# Helix by helix: a two-helix interface on a DUF370 protein

The target is a DUF370 domain-containing protein from Bacillota.

Target sequence: MFLHLGADTVIPLRNVIAIFDLKIAGSAITEKYIKKVKSMNKTIDISDNNAKSFIITDQNVYLSAISSQTLKKRAGHIAVGDEEYGG

Starting binder sequence: QKKKKKKKKLKEILEFFISVIKRMKKYLKENPKKTSKEEFKERVELAEDLAEIFLDLIDEFKKNDPGGDELKPAKDLAEEVLEELRKLRKKLQ

This is the structural model for those sequences.
């Protein structure tokens, strides 16, 4: 199973840890956070400067122009919604 | 009203990041032998970088919110996870 992140980028779904929506973080502090993440050596920006989401994998971070809502829908439920861990 | 709305937004962001860090910790714990030592070390380093950025964000929010006691449990958890990740990276040396 693979997840399309846009810009011809496809990753194995099992490597996806979390998908973060950049729109919920539209403050000056959040912009500082985004800049720090973008400067990380392991960040791959495929958004063409229109980042709407962070995708955190086991090895790197992707910045995608596709919203987290859309990516979560493409991934189904597994990559995001682990509400029932144990219990 | 502004204080309540800002507090709710901050709480949502913190809960999300705590969930991310917990999932990364669980993933690393469950997969130590399925990947090369070098790949696992890189995964731990990524988790550390993200946790450090998260802690910076918490500290900035606390400066902007005088009633920051709500943030202390999230900060303590993130520091605890970061410490665990650093110990794990040392073991991989």
């Amino acid at each position: 199973m693979f997840l399309h992140l846009g810009a011809d980028t496809v990753i194995p779904l099992r490597n996806v840890i979390a998908i973060f929506d950049l729109k919920i973080a539209g403050s000056a502090i959040t912009e500082k956070y985004i800049k720090k993440v973008k400067s990380m050596n392991k960040t791959i920006d495929i958004s063409d400067n229109n980042a709407k989401s962070f995708i955190i994998t086991d090895q790197n971070v992707y910045l995608s122009a596709i919203s987290s809502q859309t990516l979560k829908k493409r991934a189904g439920h597994i990559a995001v919604g682990d509400e029932e861990y144990g219990g | 009203q502004k204080k309540k709305k800002k507090k709710k937004k901050l709480k949502e962001i913190l809960e999300f990041f705590i969930s991310v860090i917990k999932r990364m910790k669980k993933y690393l714990k469950e997969n130590p032998k399925k990947t090369s030592k070098e790949e696992f070390k890189e995964r731990v380093e990524l988790a550390e970088d993200l946790a450090e950025i998260f802690l910076d964000l918490i500290d900035e929010f606390k400066k902007n919110d005088p009633g920051g006691d709500e943030l202390k449990p999230a900060k303590d958890l993130a520091e605890e996870v970061l410490e665990e990740l650093r110990k794990l990276r040392k073991k991989l040396q």

Nothing here was tested at the bench: the structures are computed, and every effect on binding is a model's prediction.

## Position 53 and the outer face of helix 1

The starting design is the first reference, and the first mutant is I13F/I53F. In the reference, Ile13 on the binder's helix 1 only grazes the target's Ile24. Ile53, in the middle of helix 2, lies against the target's Tyr33, Lys36, Val37 and Met40.

The I13F/I53F change seems to help, and the predicted gain is large, so both swaps carry forward. The binder settles into a shifted pose. Phe53 now sits among the target's Phe20, Ile29, Tyr33 and Phe54, while Phe13 finds no lasting partner. A likely reason is that an aromatic ring suits this largely aromatic pocket, though the two swaps were not separated.

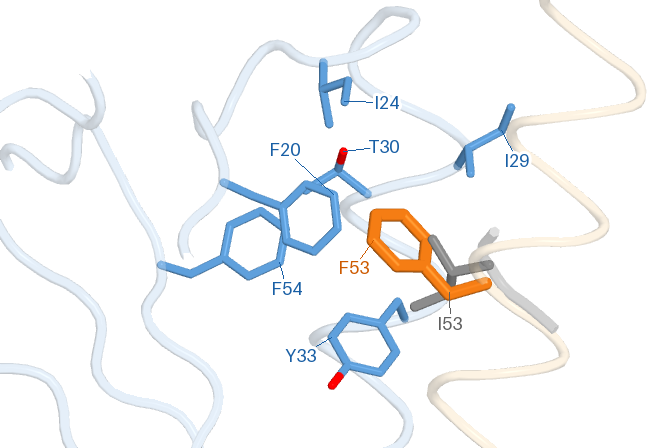
Close-up of I53F, with the old side chain in gray, the new one in orange and the target's Phe20, Ile29, Tyr33 and Phe54 in blue. The close-ups each come from a single predicted structure, whose polar contacts are dashed; a bond that most other predictions lack is treated as absent in the text.

The next mutant is K9Q/S19M/E80D. Lys9 (helix 1) and Glu80 (helix 3) have no steady contact with the target, and Ser19 (helix 1) just reaches the target's Gly81.

For the binder carrying K9Q/S19M/E80D, the association with the target is predicted to be on par with the reference, which stays as it was. Gln9 comes only lightly near the target's Lys72, and Met19 and Asp80 touch nothing steadily. The pose shifts again: Phe13 gains the target's Ala18 and Phe20, while Tyr27 loses Asp58. Such gains and losses may roughly cancel.

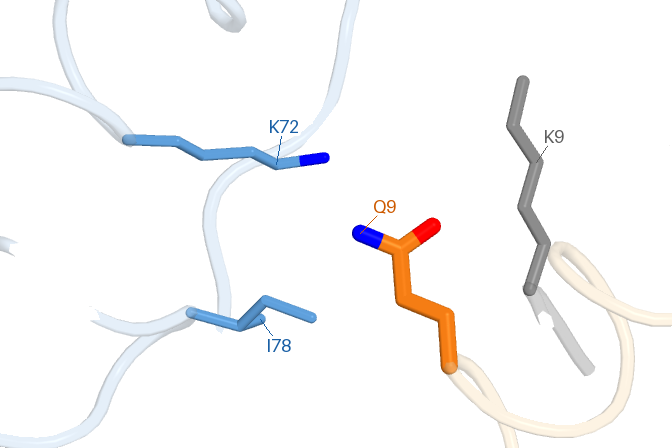
Close-up of K9Q, with the target's Lys72 and Ile78.

## Helix 2 across the lysines and the 57–60 loop

L46H/E60Y changes two helix 2 positions. Leu46 covers the target's Val37, Met40, Lys42 and Gln59. Glu60, further along, rests on the target's Ala25 and Ile29.

The L46H/E60Y variant's engagement with the target likely fades, and the reference is kept. The His46 side chain hydrogen-bonds to the backbone of the target's Thr57 and leans on Asp58, Gln59 and Asn60, but it gives up Val37 and Met40. Tyr60 keeps the contacts of Glu60. Perhaps one polar bond does not repay the lost hydrophobic cover.

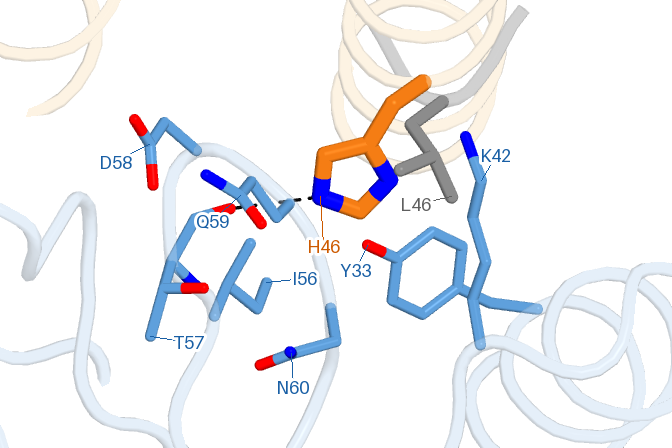
Close-up of L46H, with the target's Lys42, Thr57, Asp58, Gln59 and Asn60.

K22G/L50Q/D56G comes next. Lys22 on helix 1 has no steady contact. On helix 2, Leu50 rests on the target's Ile56, and Asp56 touches Ile29 and forms a salt bridge with the target's Lys32.

The K22G/L50Q/D56G variant's affinity probably sinks below the reference's, so none of the swaps is kept. Gln50 actually reaches more of the target, touching Ile17, Tyr33 and Ile56. Gly56 has no side chain to offer Lys32, and the salt bridge disappears. That lost charge pairing may contribute, but the three swaps cannot be told apart.

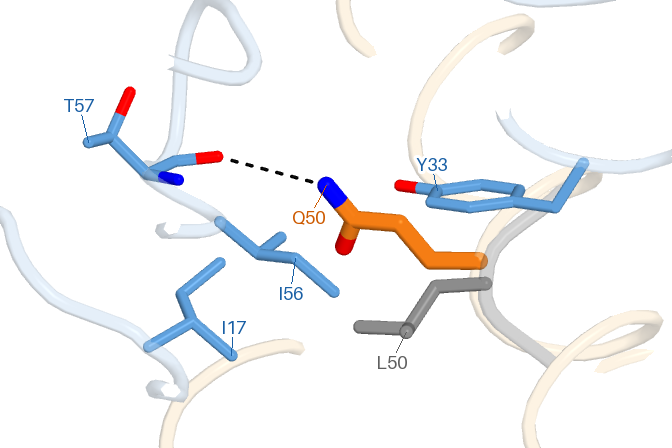
Close-up of L50Q, with the target's Ile17, Tyr33 and Ile56.

R43A/F53N/E60V also falls on helix 2. Arg43 lightly meets the target's Asp58, Phe53 fills the pocket described above, and Glu60 lies on Ala25 and Ile29.

The R43A/F53N/E60V change seems to hurt, with a large predicted loss, and the reference stands. The model no longer places this binder with confidence, so no new contacts can be read. Asn53 puts a small polar group where an aromatic ring had been, which may matter most, but that remains a guess.

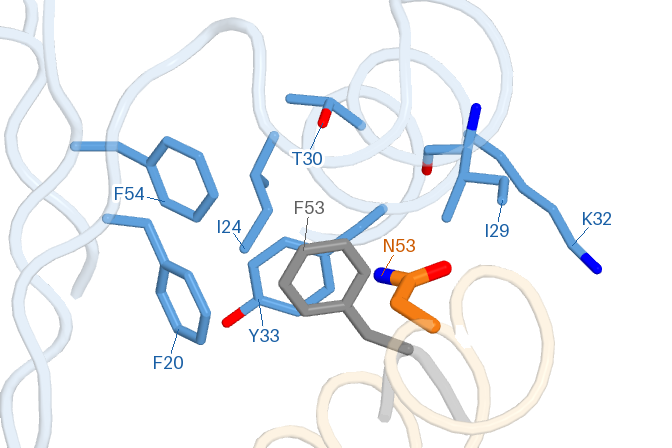
Close-up of F53N, with the target's Phe20, Ile29, Tyr33 and Phe54.

## The two ends of helix 2

E42L/F61L changes both ends of the helix. Glu42 touches the target's Lys42 and pairs with its charge; Phe61 rests on the target's Ala25.

For the binder carrying E42L/F61L, the association with the target is predicted to be disfavored relative to the reference, which remains in place. Leu42 still touches Lys42 and adds Met40, but it cannot form a salt bridge. Leu61 loses its steady contact. Missing charge at one end and a missing ring at the other could each play a part.

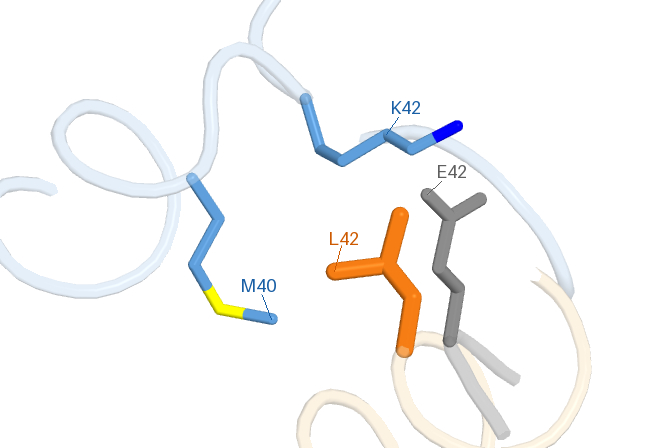
Close-up of E42L, with the target's Met40 and Lys42.

In F54E/F61Q, both original residues are aromatic. Phe54 lies against the target's Phe20, and Phe61 against Ala25.

The F54E/F61Q variant's engagement with the target likely fades sharply, and it is not carried forward. No trustworthy pose emerges, so contacts cannot explain the drop. A plausible reading is that a charged group and a polar one are poor replacements for two rings on hydrophobic ground.

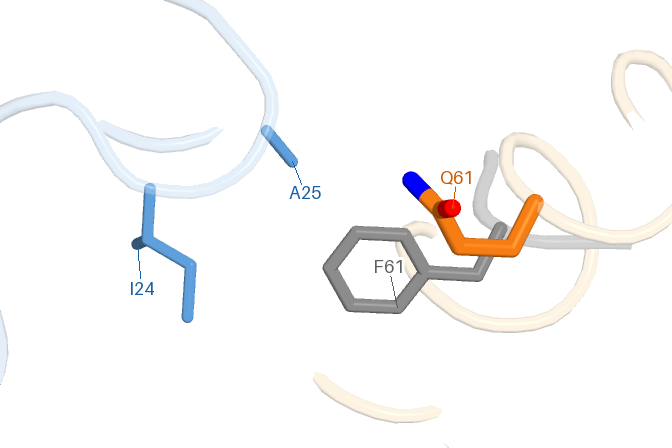
Close-up of F61Q, with the target's Ile24 and Ala25.

## Position 27 and the target's Asp58

Y27N/D49F/L50V spans both helices. On helix 1, the Tyr27 side chain hydrogen-bonds to the backbone of the target's Arg14 and rests on Asn15 and Asp58. On helix 2, Asp49 lies by the target's Tyr33 and Lys36, and Leu50 by Ile56.

The Y27N/D49F/L50V variant's affinity probably sinks far below the reference's, and the reference is unchanged. Asn27 keeps only a faint touch on Asp58. Phe49 spreads over Tyr33, Lys36, Val37 and Met40, and Val50 holds Ile56, but neighboring Leu46 loses Val37 and Met40. Phe49 may be taking over surface that Leu46 had covered.

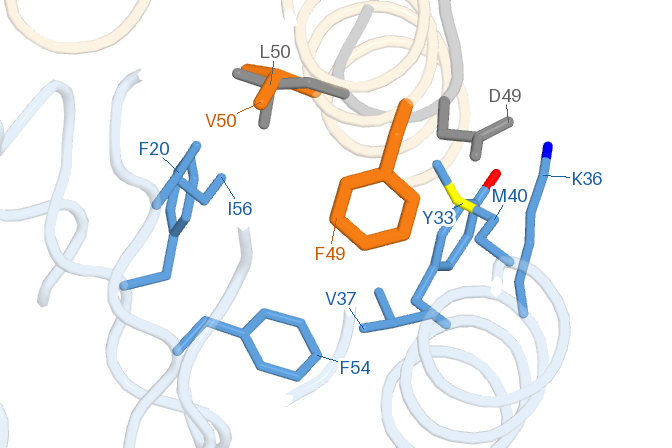
Close-up of D49F and L50V, with the target's Tyr33, Lys36, Val37, Met40 and Ile56.

Y27L/K34R/V44L returns to position 27, with Tyr27 making the contacts just described. Lys34, in the loop between the helices, and Val44, on helix 2, have no steady contact with the target.

The Y27L/K34R/V44L change seems to help, a plain predicted gain, and this mutant becomes the new reference. Leu27 gives up the hydrogen bond but rests on the target's Asn15, Ile17 and Asp58. Arg34 and Leu44 still touch nothing steadily. Elsewhere, Glu12 and Phe13 reach the target's Tyr85. The new contact with hydrophobic Ile17 may help, though the swaps arrived together.

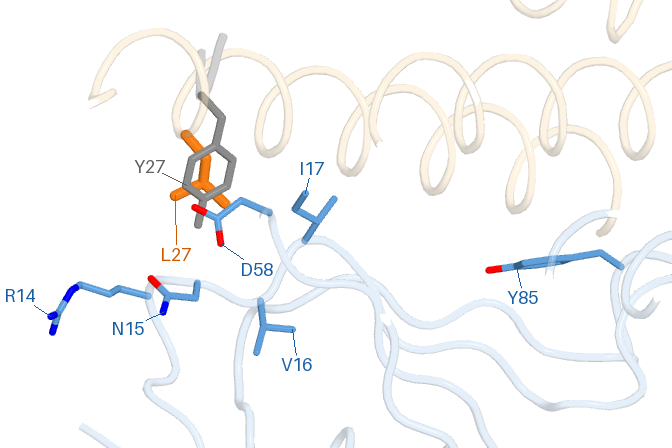
Close-up of Y27L, with the target's Arg14, Asn15, Ile17 and Asp58.

## Positions 46, 49 and 16

L46H/D49A is built on the new reference. Leu46 still covers Val37, Met40, Lys42 and Gln59; Asp49 touches Tyr33 and forms a salt bridge with the target's Lys36.

For the binder carrying L46H/D49A, the association with the target is predicted to be disfavored relative to the reference, which is retained. His46 again bonds to the backbone of Thr57 but otherwise keeps only Gln59. Ala49 makes just light contact and cannot pair with Lys36. Both hydrophobic cover and charge pairing are reduced, which may explain the loss.

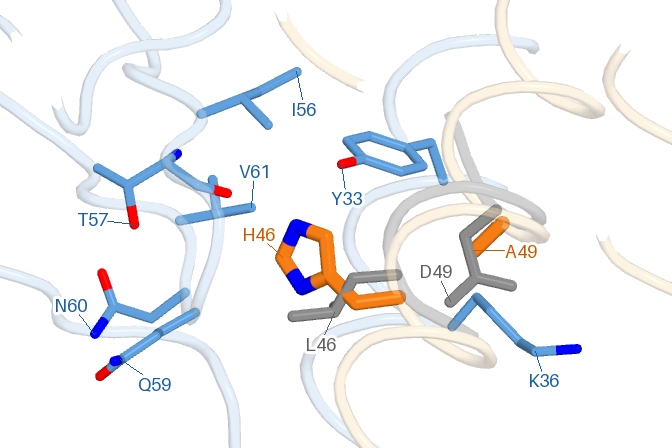
Close-up of L46H and D49A, with the target's Tyr33, Lys36, Thr57 and Gln59.

F16M/A47F/E60Y starts from Phe16 on helix 1, which spans the target's Phe20, Ala79, Val80, Gly81 and Tyr85. On helix 2, Ala47 has no steady contact and Glu60 rests on Ile29.

The F16M/A47F/E60Y variant's engagement with the target likely fades, and the reference holds. Met16 keeps only Phe20. Phe47 gains Ile17 and Tyr60 adds Ala25, yet Glu12 and Phe13 both lose Tyr85. The narrower contact at position 16 may be one cause.

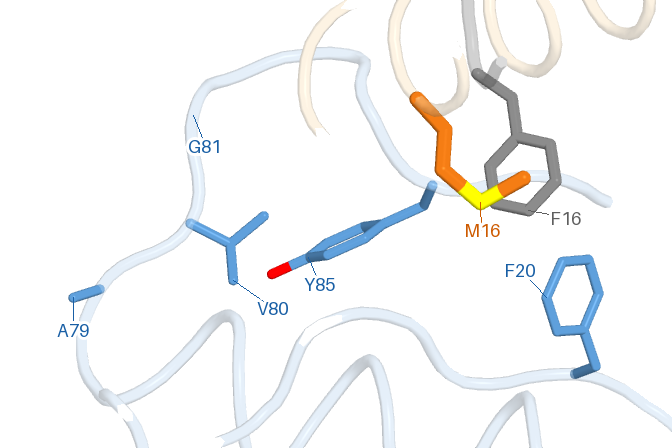
Close-up of F16M, with the target's Phe20, Ala79, Val80, Gly81 and Tyr85.

K9Q/L46H pairs a helix 1 edge position with position 46. Lys9 lightly meets the target's Glu84, Tyr85 and Gly87, and Leu46 has its usual hydrophobic contacts.

The K9Q/L46H variant's affinity probably sinks below the reference's, and neither swap is kept. Gln9 changes little. His46 once more bonds to the Thr57 backbone and turns toward Asp58, Gln59 and Asn60, leaving Val37 and Met40. That fits the idea that this spot prefers a nonpolar side chain.

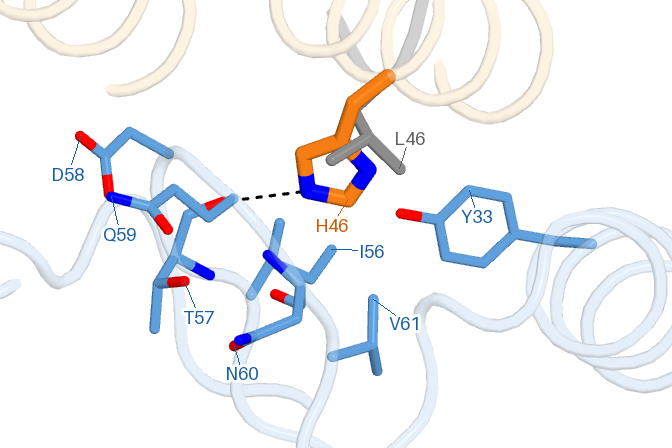
Close-up of L46H, with the target's Thr57, Asp58, Gln59 and Asn60.

F16M/L27I/E60Y brings Met16 and Tyr60 together with a swap at Leu27, which rests on Asn15, Ile17 and Asp58. Phe16 and Glu60 touch what they did before.

The F16M/L27I/E60Y change seems to hurt, so the reference stays. Met16 reaches only Ala18 and Phe20, and Ile27 loses its steady contacts altogether. Tyr60 holds Ala25 and Ile29. Lost contact at 16 and 27 is a reasonable suspect, with no way to divide the blame.

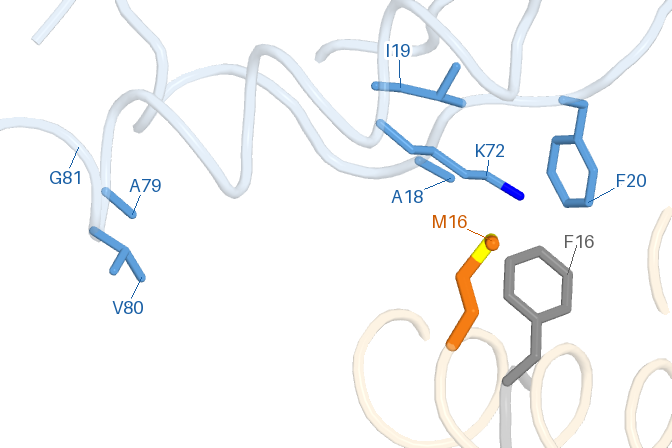
Close-up of F16M, with the target's Ala18, Phe20, Ala79, Val80 and Gly81.

## Helix 1 along the strand, helix 2 near Tyr85

E12G/V20L/L57F starts from Glu12 against the target's Tyr85, Val20 against Ala18, and, on helix 2, Leu57 against Ile24.

For the binder carrying E12G/V20L/L57F, the association with the target is predicted to be strongly disfavored relative to the reference, which is kept. Leu20 and Phe57 both gain contacts, but Gly12 leaves Tyr85, and Arg23 loses side-chain hydrogen bonds to the backbone of the target's Leu13 and Arg14. Those lost polar bonds may weigh heavily.

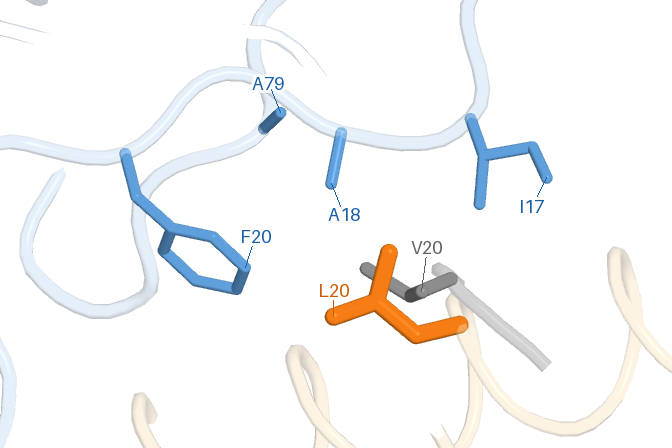
Close-up of V20L, with the target's Ile17, Ala18 and Phe20.

D49V/F61M removes Asp49, with its salt bridge to Lys36, and Phe61, which now spans the target's Ile24, Ala25, Tyr85 and Gly86.

The D49V/F61M variant's engagement with the target likely fades, and the reference is untouched. Val49 still lies on Tyr33 and Lys36 but carries no charge, and Met61 has no steady contact. Either loss could matter.

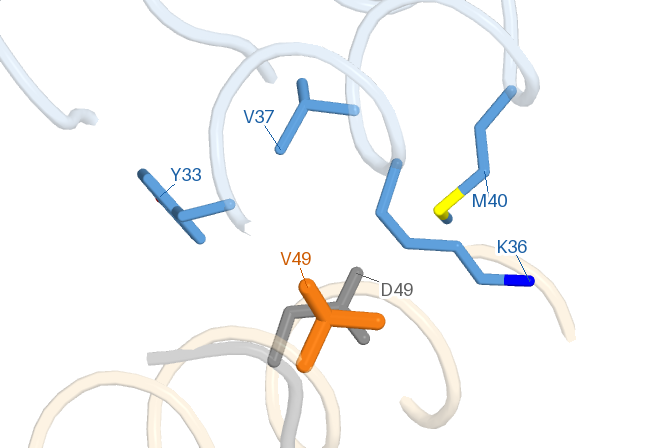
Close-up of D49V, with the target's Tyr33, Lys36, Val37 and Met40.

F13V/F16Y changes two helix 1 rings: Phe13 on Tyr85, and Phe16 across its broad patch.

The F13V/F16Y variant's affinity probably sinks below the reference's, and the reference remains. Val13 loses its contact. The Tyr16 side chain hydrogen-bonds to the backbone of Ile19 and touches Phe20 and Lys72, but leaves Ala79, Val80, Gly81 and Tyr85. The added hydroxyl may favor a more polar setting at the cost of that patch.

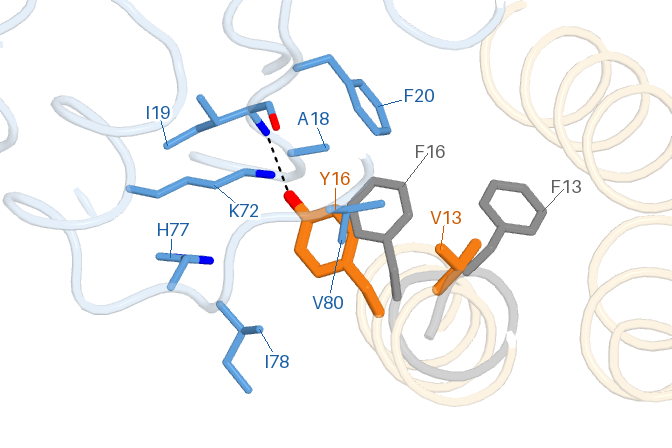
Close-up of F13V and F16Y, with the target's Ile19, Phe20, Lys72 and Val80.

E39K/F54Y alters Glu39, near the start of helix 2 and only faintly in touch with Gln59, and Phe54, which rests on Phe20.

The E39K/F54Y change seems to hurt, by a large predicted margin, and is not adopted. Tyr54 still rests on Phe20, Lys39 has no steady contact, and Glu12 loses Tyr85. These modest changes do not explain so large a drop.

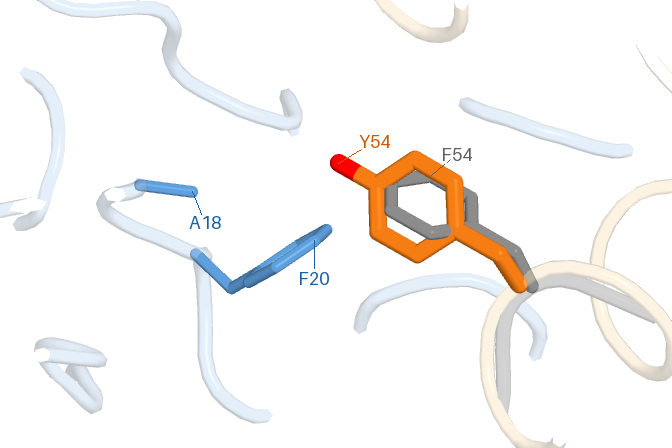
Close-up of F54Y, with the target's Ala18 and Phe20.

## The resulting design

The overall best is the starting design carrying I13F/I53F and Y27L/K34R/V44L, predicted to bind far better than the start.

Final binder sequence: QKKKKKKKKLKEFLEFFISVIKRMKKLLKENPKRTSKEEFKERLELAEDLAEFFLDLIDEFKKNDPGGDELKPAKDLAEEVLEELRKLRKKLQ

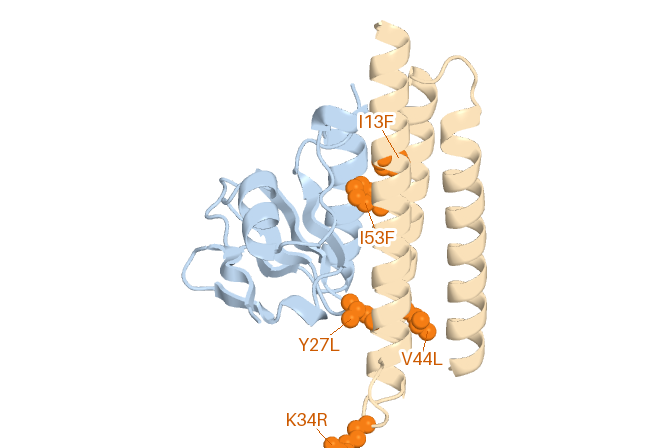
The whole final complex, with the target in pale blue, the binder in pale orange and the side chains that differ from the start as orange spheres.

## What this target wants from a binder

The predictions favor a two-helix interface with rings at its core. Phe53 suits the pocket of Phe20, Ile29, Tyr33 and Phe54, while Phe16, Phe54 and Phe61 extend the hydrophobic contact. Every replacement tried at those last three positions came in a losing mutant, even the modest change to Tyr54.

Around the core, position 46 favors leucine over histidine, and position 27 favors leucine over the tyrosine, asparagine or isoleucine tried. Acids at 42, 49 and 56 suit the target's Lys42, Lys36 and Lys32. Arg23 is worth preserving for its bonds to the target's backbone.

The predictions advise against polar groups in the aromatic pocket and against trading acids beside lysines for neutral residues. More contacts alone are no guarantee, as Phe49 and Leu20 show. Because every mutant combined swaps, these are leanings for each position, not isolated effects.